The target, a toxin of the type II toxin-antitoxin RelE/ParE family from Betaproteobacteria, had the sequence: MKRSWRVWLAQGAERDFFSILHWTTERFGERQARVYETTLRSALKELANGPGAVGSRARPELGVDVFSLHVARNGRKGKHLVVFRTHEEAKSIEVIRILHDSMDLVRHLDS

The starting design, an 87-residue minibinder, had the sequence: MKKALKKFLKEMRKFIRKARKSGKPSFFRGAQRVFFRFLLNYDDEDEDDEEEEALASLLSRLSIYFARAAKNGGEEDFLEALLSVLQ

Predicted starting complex, target first:
């Protein structure tokens, strides 16, 4: 049985999601933004299978039980990391931020 | 048509109307939370390819609407027109 983890976005991640799509729309148009929305959504839905998804990486420098999942998966293109924290007792995954993979994660997560 | 989708659209419409009527950003954030809850659970057992494509298109267009609304305050008439097409 897959998808036993409840995935939800913190307010910062919700803002990141929309900011990314707004930028993509302004830069490349709605068609490309729809493609990238699917890429982001696919990565987010994968977390329902647990923190061990292929492409996940532990991020102890960001905090206890913090991980990242790169959105460029299964042939999809992308340059963002989904930064998330696991809550083992609740069996839930809190998506903290969605940040460009070139960013200094420590600096942007604390701000 | 799926009952879950219609319920989602009704909740979305109600939150957006309250947000514009009251001016309270908490109602707009409520609409966004309803959106993400549906978006992350969208994939629950519909297997019709044509229906799946239509829903993915709707979710992508709603995502773009919220991205613009976060910057420009949103256009209720556009959202209502979008949601009405999908009855």
């Amino acid at each position: 049985m897959k998808r036993s983890w409840r995935v939800w976005l913190a307010q910062g991640a919700e803002r990141d999601f929309f900011s990314i799509l707004h930028w993509t729309t302004e830069r490349f148009g709605e068609r490309q933004a729809r493609v990238y929305e699917t890429t982001l959504r696919s990565a987010l839905k994968e977390l329902a299978n647990g923190p061990g998804a292929v492409g996940s990486r532990a991020r102890p420098e960001l905090g206890v039980d913090v991980f990242s999942l790169h959105v460029a998966r299964n042939g999809r293109k992308g340059k963002h990391l989904v930064v998330f924290r696991t809550h083992e007792e609740a069996k839930s995954i809190e998506v903290i931020r969605i940040l460009h993979d070139s960013m200094d994660l420590v600096r942007h997560l604390d701000s | 048509m799926k009952k879950a989708l219609k319920k989602f659209l009704k909740e979305m419409r109600k939150f957006i109307r309250k947000a514009r009527k009251s001016g309270k950003p908490s109602f707009f954030r409520g609409a966004q939370r309803v959106f993400f809850r549906f978006l992350l659970n969208y994939d629950d057992e519909d297997e019709d390819d044509e229906e799946e494509e239509a829903l993915a298109s709707l979710l992508s267009r709603l995502s773009i609407y919220f991205a613009r609304a976060a910057k420009n305050g949103g256009e209720e008439d556009f959202l209502e027109a979008l949601l009405s097409v999908l009855q």

The site on the target combined nonpolar residues (Val7, Leu9, Phe17, Phe18, Leu21, Leu44) with charged ones (Glu14, Glu30, Arg34, Glu37, Arg41, Lys45), and the binder met it with its second and third helices. All structures and effects on binding were computed, not measured. Each candidate was built on and compared with the reference, the best design up to that point. Residues belong to the binder unless assigned to the target.

## Candidate 1

Phenylalanine was placed at position 40 instead of leucine, with arginine in place of Ala56 and leucine in place of Ala67. Leu40 had packed against target Val7 and Leu44, Ala56 had grazed target Arg41, and Ala67 had rested on target Phe18, Leu21 and His22. The variant's affinity was estimated to be far lower than that of the starting design. No reliable pose emerged; all three side chains had grown, so crowding was a possible cause.

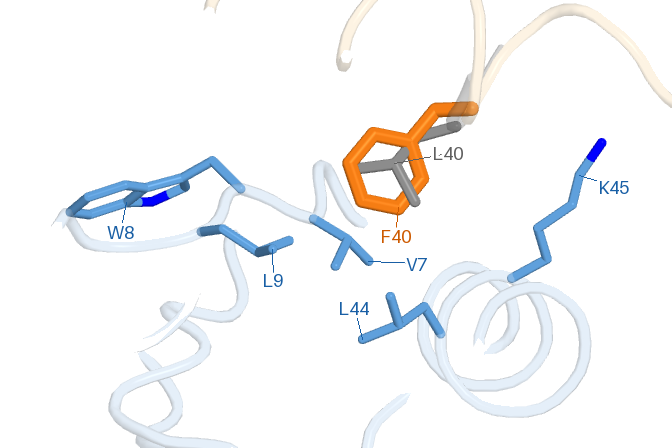
Phenylalanine (orange) in place of Leu40 (gray), with target Val7, Leu9 and Leu44 (blue). Each close-up shows one of several predicted models, with close polar atoms joined by dashes; only those that persist from model to model count as bonds in the text.

## Candidate 2

This candidate had valine in place of Ile64, which had touched target Ala33 and Arg34, and glycine in place of Ala67, beside target Phe18, Leu21 and His22. The pair was a large predicted loss for binding. Val64 met target Glu30, and Gly67 only brushed the target. Lost packing and glycine's poor helix propensity probably outweighed a new salt bridge from Arg33 to target Glu14.

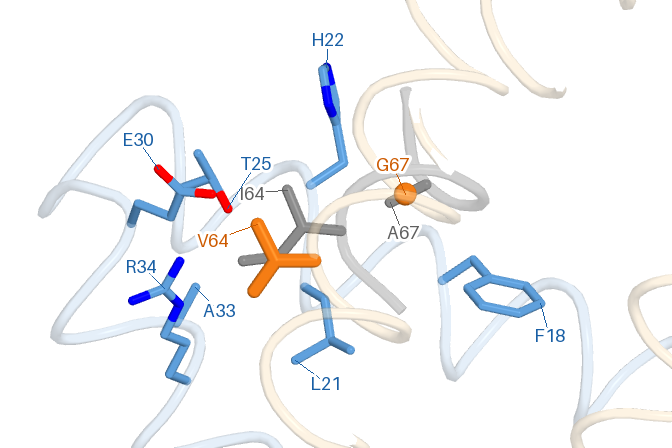
Valine in place of Ile64 and glycine in place of Ala67, with target Phe18, His22, Glu30 and Arg34.

## Candidate 3

Leucine stood in place of Arg20, a first-helix residue without lasting target contact, and valine in place of Gln32, which had lain against target Phe18. The variant was predicted to bind far better and became the reference. Val32 kept the contact, plausibly suiting the aromatic ring better than a polar amide had, although Leu20, still off the interface, may have contributed indirectly. Ser57 and Ser60 gained hydrogen bonds to target Arg34, and Ile64 took over from Ala67 against target Leu21.

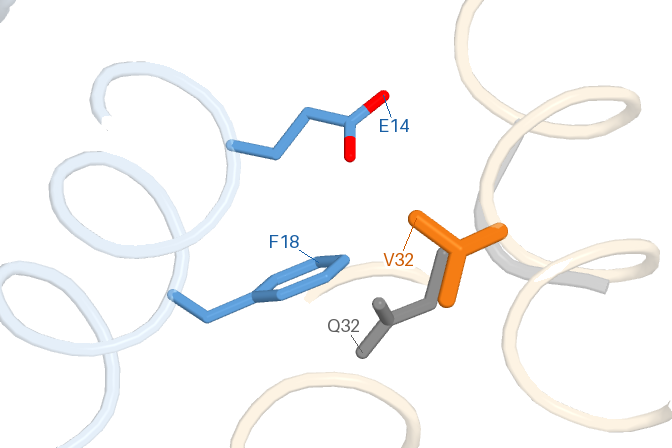
Valine in place of Gln32, with target Glu14 and Phe18.

## Candidate 4

Glycine was introduced in place of both Ala67 and Ala70, which had shared target Phe18. Affinity was estimated to fall far below that of the reference. Gly67 made only glancing contact and Gly70 none that persisted, suggesting that even methyl groups helped to cover the ring or steady the third helix.

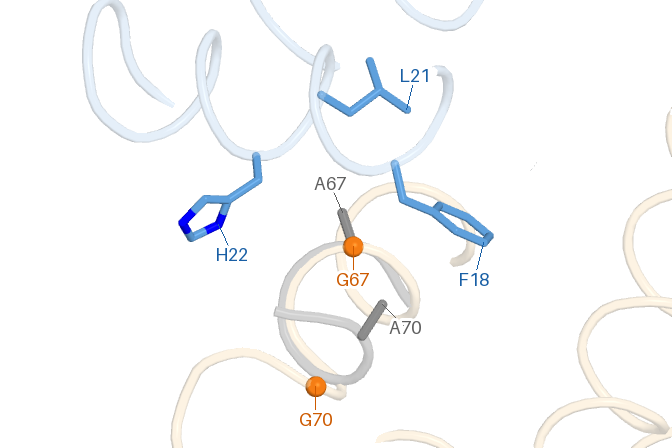
Glycine in place of Ala67 and Ala70, with target Phe18, Leu21 and His22.

## Candidate 5

Lysine in place of Ala67, which had touched target Phe18 and His22, accompanied methionine in place of Arg68, the salt-bridge partner of target Glu30. Together they were a heavy computed loss for binding. Lys67 merely skimmed target Ser19 and His22, and Met68 found no stable partner. A long, charged side chain probably fitted poorly where alanine had sat.

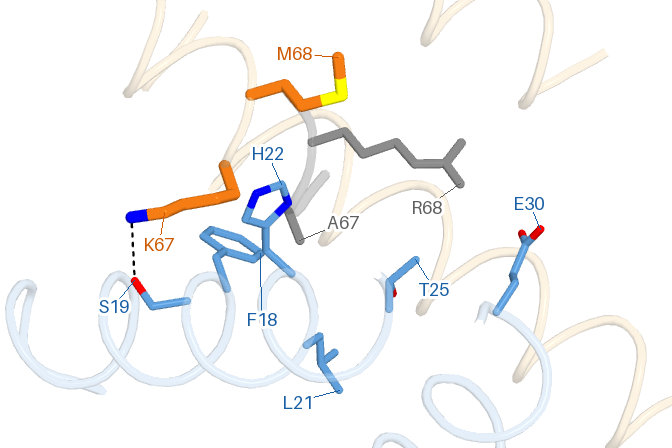
Lysine in place of Ala67 and methionine in place of Arg68, with target Phe18, His22 and Glu30.

## Candidate 6

The substitutions were aspartate in place of Gly23, lysine in place of Arg33 and glycine in place of Ala67. Gly23 had been off the interface, Arg33 had grazed target Glu14, and Ala67 had met target Phe18 and His22. This variant was modelled as binding much worse. Lys33 formed a salt bridge with target Glu14, but this apparently could not offset looser packing at Gly67 and the loss of serine hydrogen bonds to target Arg34.

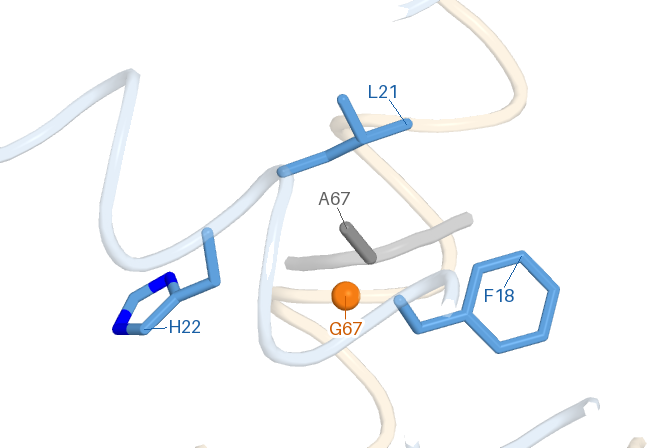
Glycine in place of Ala67, with target Phe18, Leu21 and His22.

## Candidate 7

Lysine was put in place of two loop residues: Asp43, which had no regular partner, and Glu45, which had paired with target Arg3. Estimated affinity stayed close to that of the reference, which was retained. Neither lysine engaged the target, so the lost salt bridge had probably contributed little, as is common for ion pairs in loops.

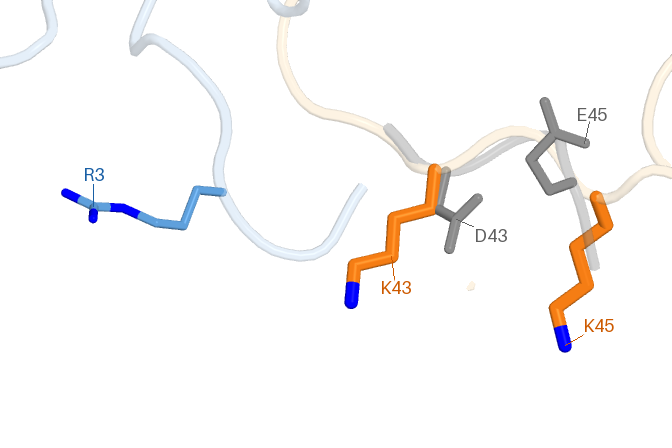
Lysine in place of Asp43 and Glu45, with target Arg3.

## Candidate 8

This candidate carried valine in place of Leu39, phenylalanine in place of Tyr42 and histidine in place of Ala56. The old residues had met target Arg41 through packing, a hydrogen bond and a light touch, respectively. The set was a predicted loss for binding. Val39 still touched that arginine and His56 hydrogen-bonded to it, but Phe42 kept only a backbone bond to target Lys45. The missing hydroxyl or the shorter side chain at position 39 may have been responsible.

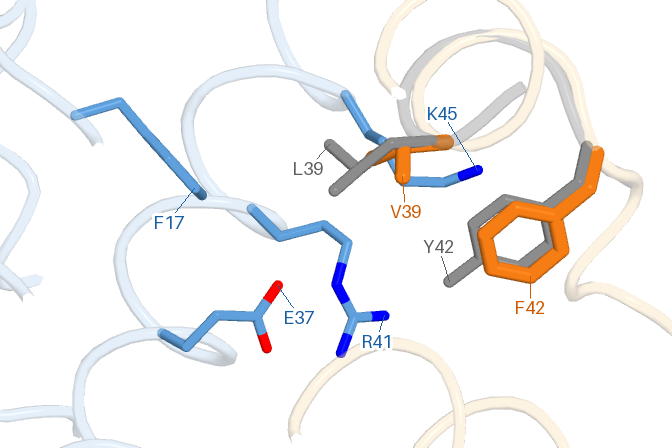
Valine in place of Leu39 and phenylalanine in place of Tyr42, with target Arg41 and Lys45.

## Candidate 9

Aspartate stood in place of Phe36, which had nestled among target Leu9, Glu14, Phe17 and Phe18, and histidine in place of Leu59, a neighbour of target Arg41. The variant was expected to bind far worse. It could not be placed reliably on the target. The likeliest cause was the exchange of an aromatic ring for a negative charge in a largely nonpolar patch beside a glutamate.

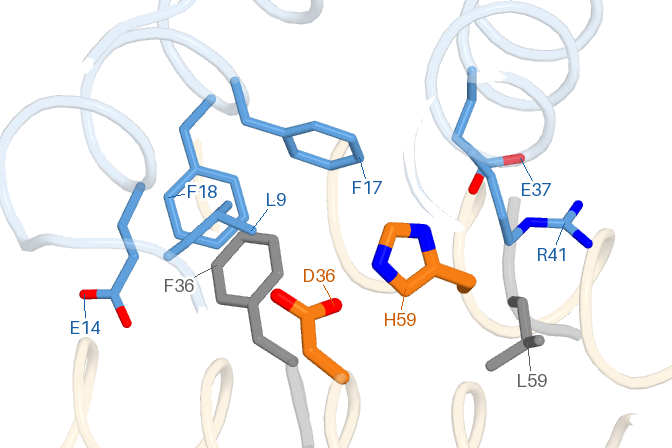
Aspartate in place of Phe36 and histidine in place of Leu59, laid onto the reference pose, with target Glu14, Phe17, Phe18 and Arg41.

## Candidate 10

The second helix received leucine in place of Val32, glutamate in place of Leu39 and arginine in place of Leu40. Val32 had covered target Phe18, Leu39 target Arg41, and Leu40 target Val7, Leu9 and Leu44. Affinity was estimated to be far lower than that of the reference. The pose was uncertain, but placing charge against the nonpolar partners of Leu40 would plausibly have been costly.

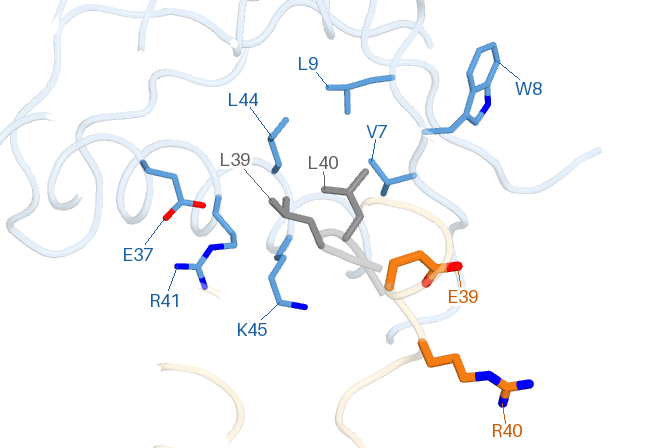
Arginine in place of Leu40 and glutamate in place of Leu39, laid onto the reference pose, with target Val7, Leu9, Arg41 and Leu44.

## Candidate 11

Glutamine in place of Phe66 and leucine in place of Ala67 altered two residues that had leaned on target Phe18. They amounted to a large predicted loss for binding. The binder shifted: Gln66 still reached that ring, but Leu67 touched only target His22, and Tyr42 lost its hydrogen bond to target Arg41. Leucine may have been too bulky for the close approach that alanine allowed.

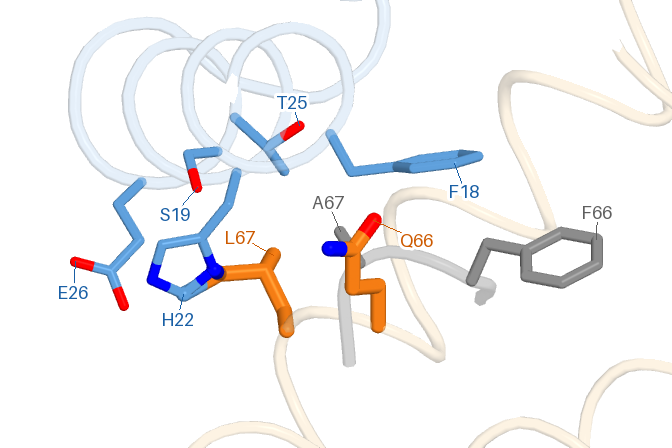
Leucine in place of Ala67 and glutamine in place of Phe66, with the old binder laid onto the new pose beside target Phe18 and His22.

## Candidate 12

Isoleucine stood in place of Phe66, glycine in place of Ala67 and asparagine in place of Ala70, all previously in contact with target Phe18. The variant was computed to bind worse. Ile66 held its contact, whereas Gly67 and Asn70 only grazed the ring, which was probably left less well covered.

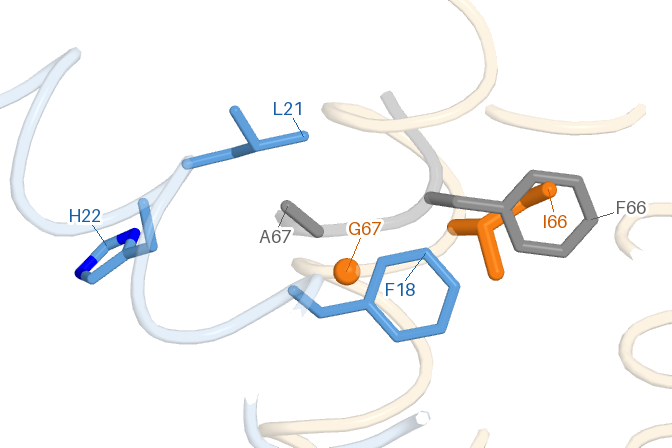
Glycine in place of Ala67 and isoleucine in place of Phe66, with target Phe18, Leu21 and His22.

## Candidate 13

This candidate combined asparagine in place of Lys7, lysine in place of Arg33 and methionine in place of Phe66. Lys7 had been off the interface, Arg33 had brushed target Glu14, and Phe66 had rested on target Phe18. The combination was a predicted gain for binding and became the reference.

Lys33 formed a salt bridge with target Glu14, Met66 stayed on target Phe18, and Asn7 made no lasting contact. Phe35 and Leu39 now reached target Phe17, and Glu45 paired with target Lys2, although Arg68 lost its bridge to target Glu30. The new ion pairs and a more pliable side chain at position 66 may have improved the fit, but no substitution could be credited alone.

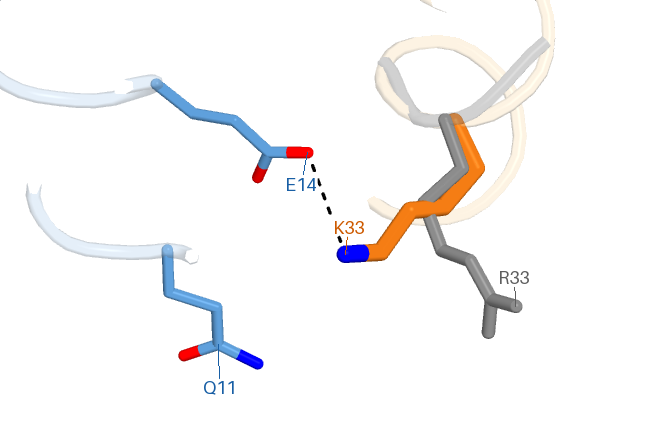
Lysine in place of Arg33, with target Gln11 and Glu14.

## Candidate 14

Arginine returned in place of Lys33, with phenylalanine in place of Leu40 and glutamine in place of Met66. Lys33 had paired with target Glu14, Leu40 had met target Val7, Leu9 and Leu44, and Met66 had touched target Phe18. Estimated affinity was far below that of the new reference. With no dependable pose, contacts could not explain the result, though added bulk at position 40 and polarity at position 66 were possible causes.

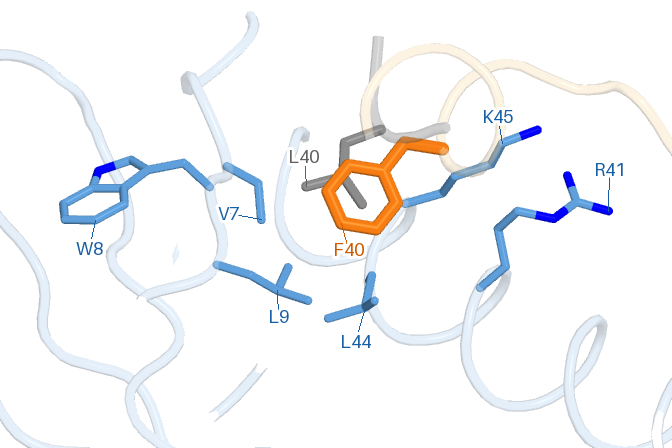
Phenylalanine in place of Leu40, with target Val7, Leu9 and Leu44.

## Candidate 15

Isoleucine stood in place of Leu39, phenylalanine in place of Leu40 and glycine in place of Ala67. The old residues had covered, respectively, target Phe17 and Arg41, the cluster around target Leu9, and target Phe18. The set was a large modelled loss for binding. Phe40 kept the same partners, but Ile39 lost target Phe17, Gly67 scarcely reached target Phe18, and the loop gave up contacts. Several weakened contacts probably added up.

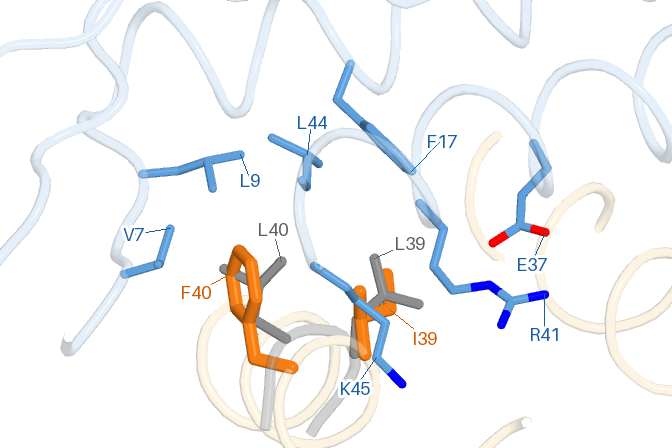
Phenylalanine in place of Leu40 and isoleucine in place of Leu39, with target Leu9, Phe17, Arg41 and Leu44.

## Candidate 16

Glutamate in place of Asn41, which had grazed target Lys45, accompanied leucine in place of Tyr42, which had hydrogen-bonded to target Arg41 and lain along target Lys45. The variant was predicted to bind much worse. Glu41 only brushed target Arg6, and Leu42 retained just the backbone bond to target Lys45. Phenylalanine had lost the same contacts, suggesting that the tyrosine hydroxyl mattered.

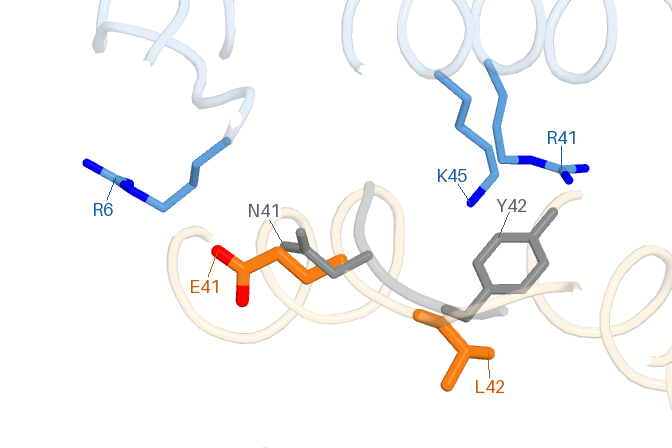
Leucine in place of Tyr42 and glutamate in place of Asn41, with target Arg6, Arg41 and Lys45.

## Candidate 17

Isoleucine in place of Leu39 and phenylalanine in place of Leu40 recurred, now with aspartate in place of Ser57. The leucines had spanned target Phe17, Arg41 and the cluster around target Leu9, while Ser57 had hydrogen-bonded to target Arg34. Affinity was estimated to be lower than that of the reference. Asp57 formed a salt bridge with that arginine and Phe40 stayed on the cluster, but neither Ile39 nor Phe35 packed against target Phe17, a loss that may have outweighed the new ion pair.

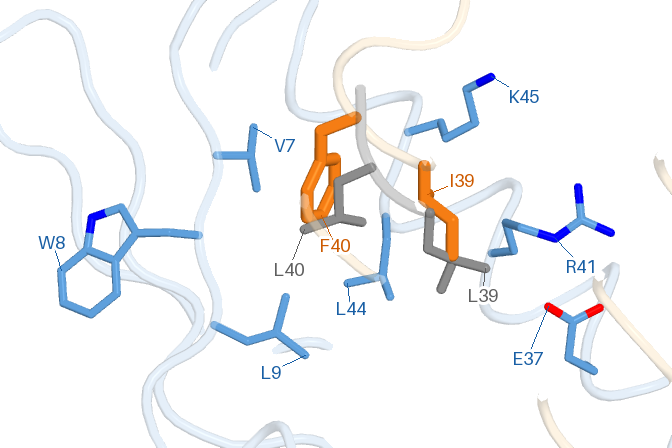
Phenylalanine in place of Leu40 and isoleucine in place of Leu39, with target Val7, Leu9, Arg41 and Lys45.

## Candidate 18

Glutamate stood in place of Asp44, which lacked a stable partner, and valine in place of Ile64, which had touched target Leu21, Glu30, Ala33 and Arg34. The pair was predicted to be roughly binding-neutral and was not carried forward. Glu44 stayed free, and Val64 lost only target Leu21. This tolerance suggested that glycine at position 67 had been the main liability in candidate 2, albeit in a different background.

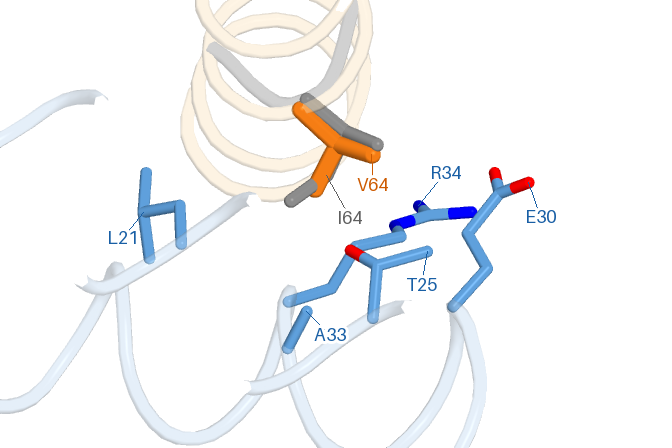
Valine in place of Ile64, with target Leu21, Glu30, Ala33 and Arg34.

## The resulting design

Candidate 13 was the best overall, predicted to bind far better than the starting design through a confidently modelled interface. It added Asn7, Lys33 and Met66 to the Leu20 and Val32 of candidate 3, giving the sequence: MKKALKNFLKEMRKFIRKALKSGKPSFFRGAVKVFFRFLLNYDDEDEDDEEEEALASLLSRLSIYMARAAKNGGEEDFLEALLSVLQ

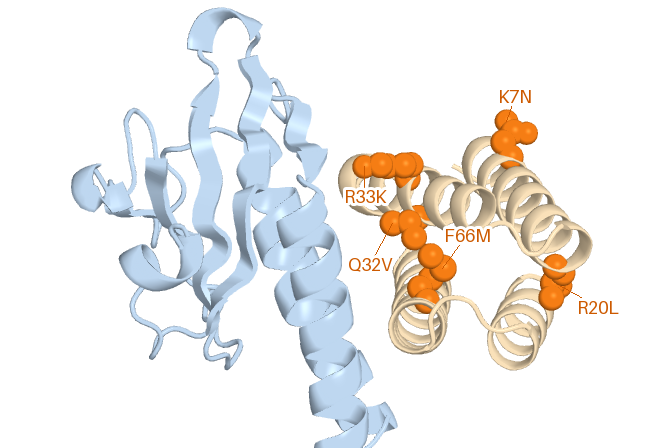
The final complex, with the target pale blue, the binder pale orange and the side chains that differ from the start as orange spheres.

The predictions favored close nonpolar packing around target Phe17 and Phe18, supplied by aromatic Phe35 and Phe36, aliphatic Val32 and Leu39, flexible Met66, and small Ala67 and Ala70, with Leu40 covering target Val7, Leu9 and Leu44. Around this core they favored polar partners: Lys33 for target Glu14, Tyr42 for target Arg41 and Lys45, and Ser57 and Ser60 for target Arg34. Position 64 accepted isoleucine or valine, and loop positions 43 to 45 tolerated the changes tried.

Because substitutions always came in groups, these preferences remained inferences. The features to avoid, as far as the predictions showed, were glycine or a large side chain at position 67, charge at positions 36, 39 and 40, phenylalanine at 40, β-branching at 39, glutamine at 66, and removal of the tyrosine at 42.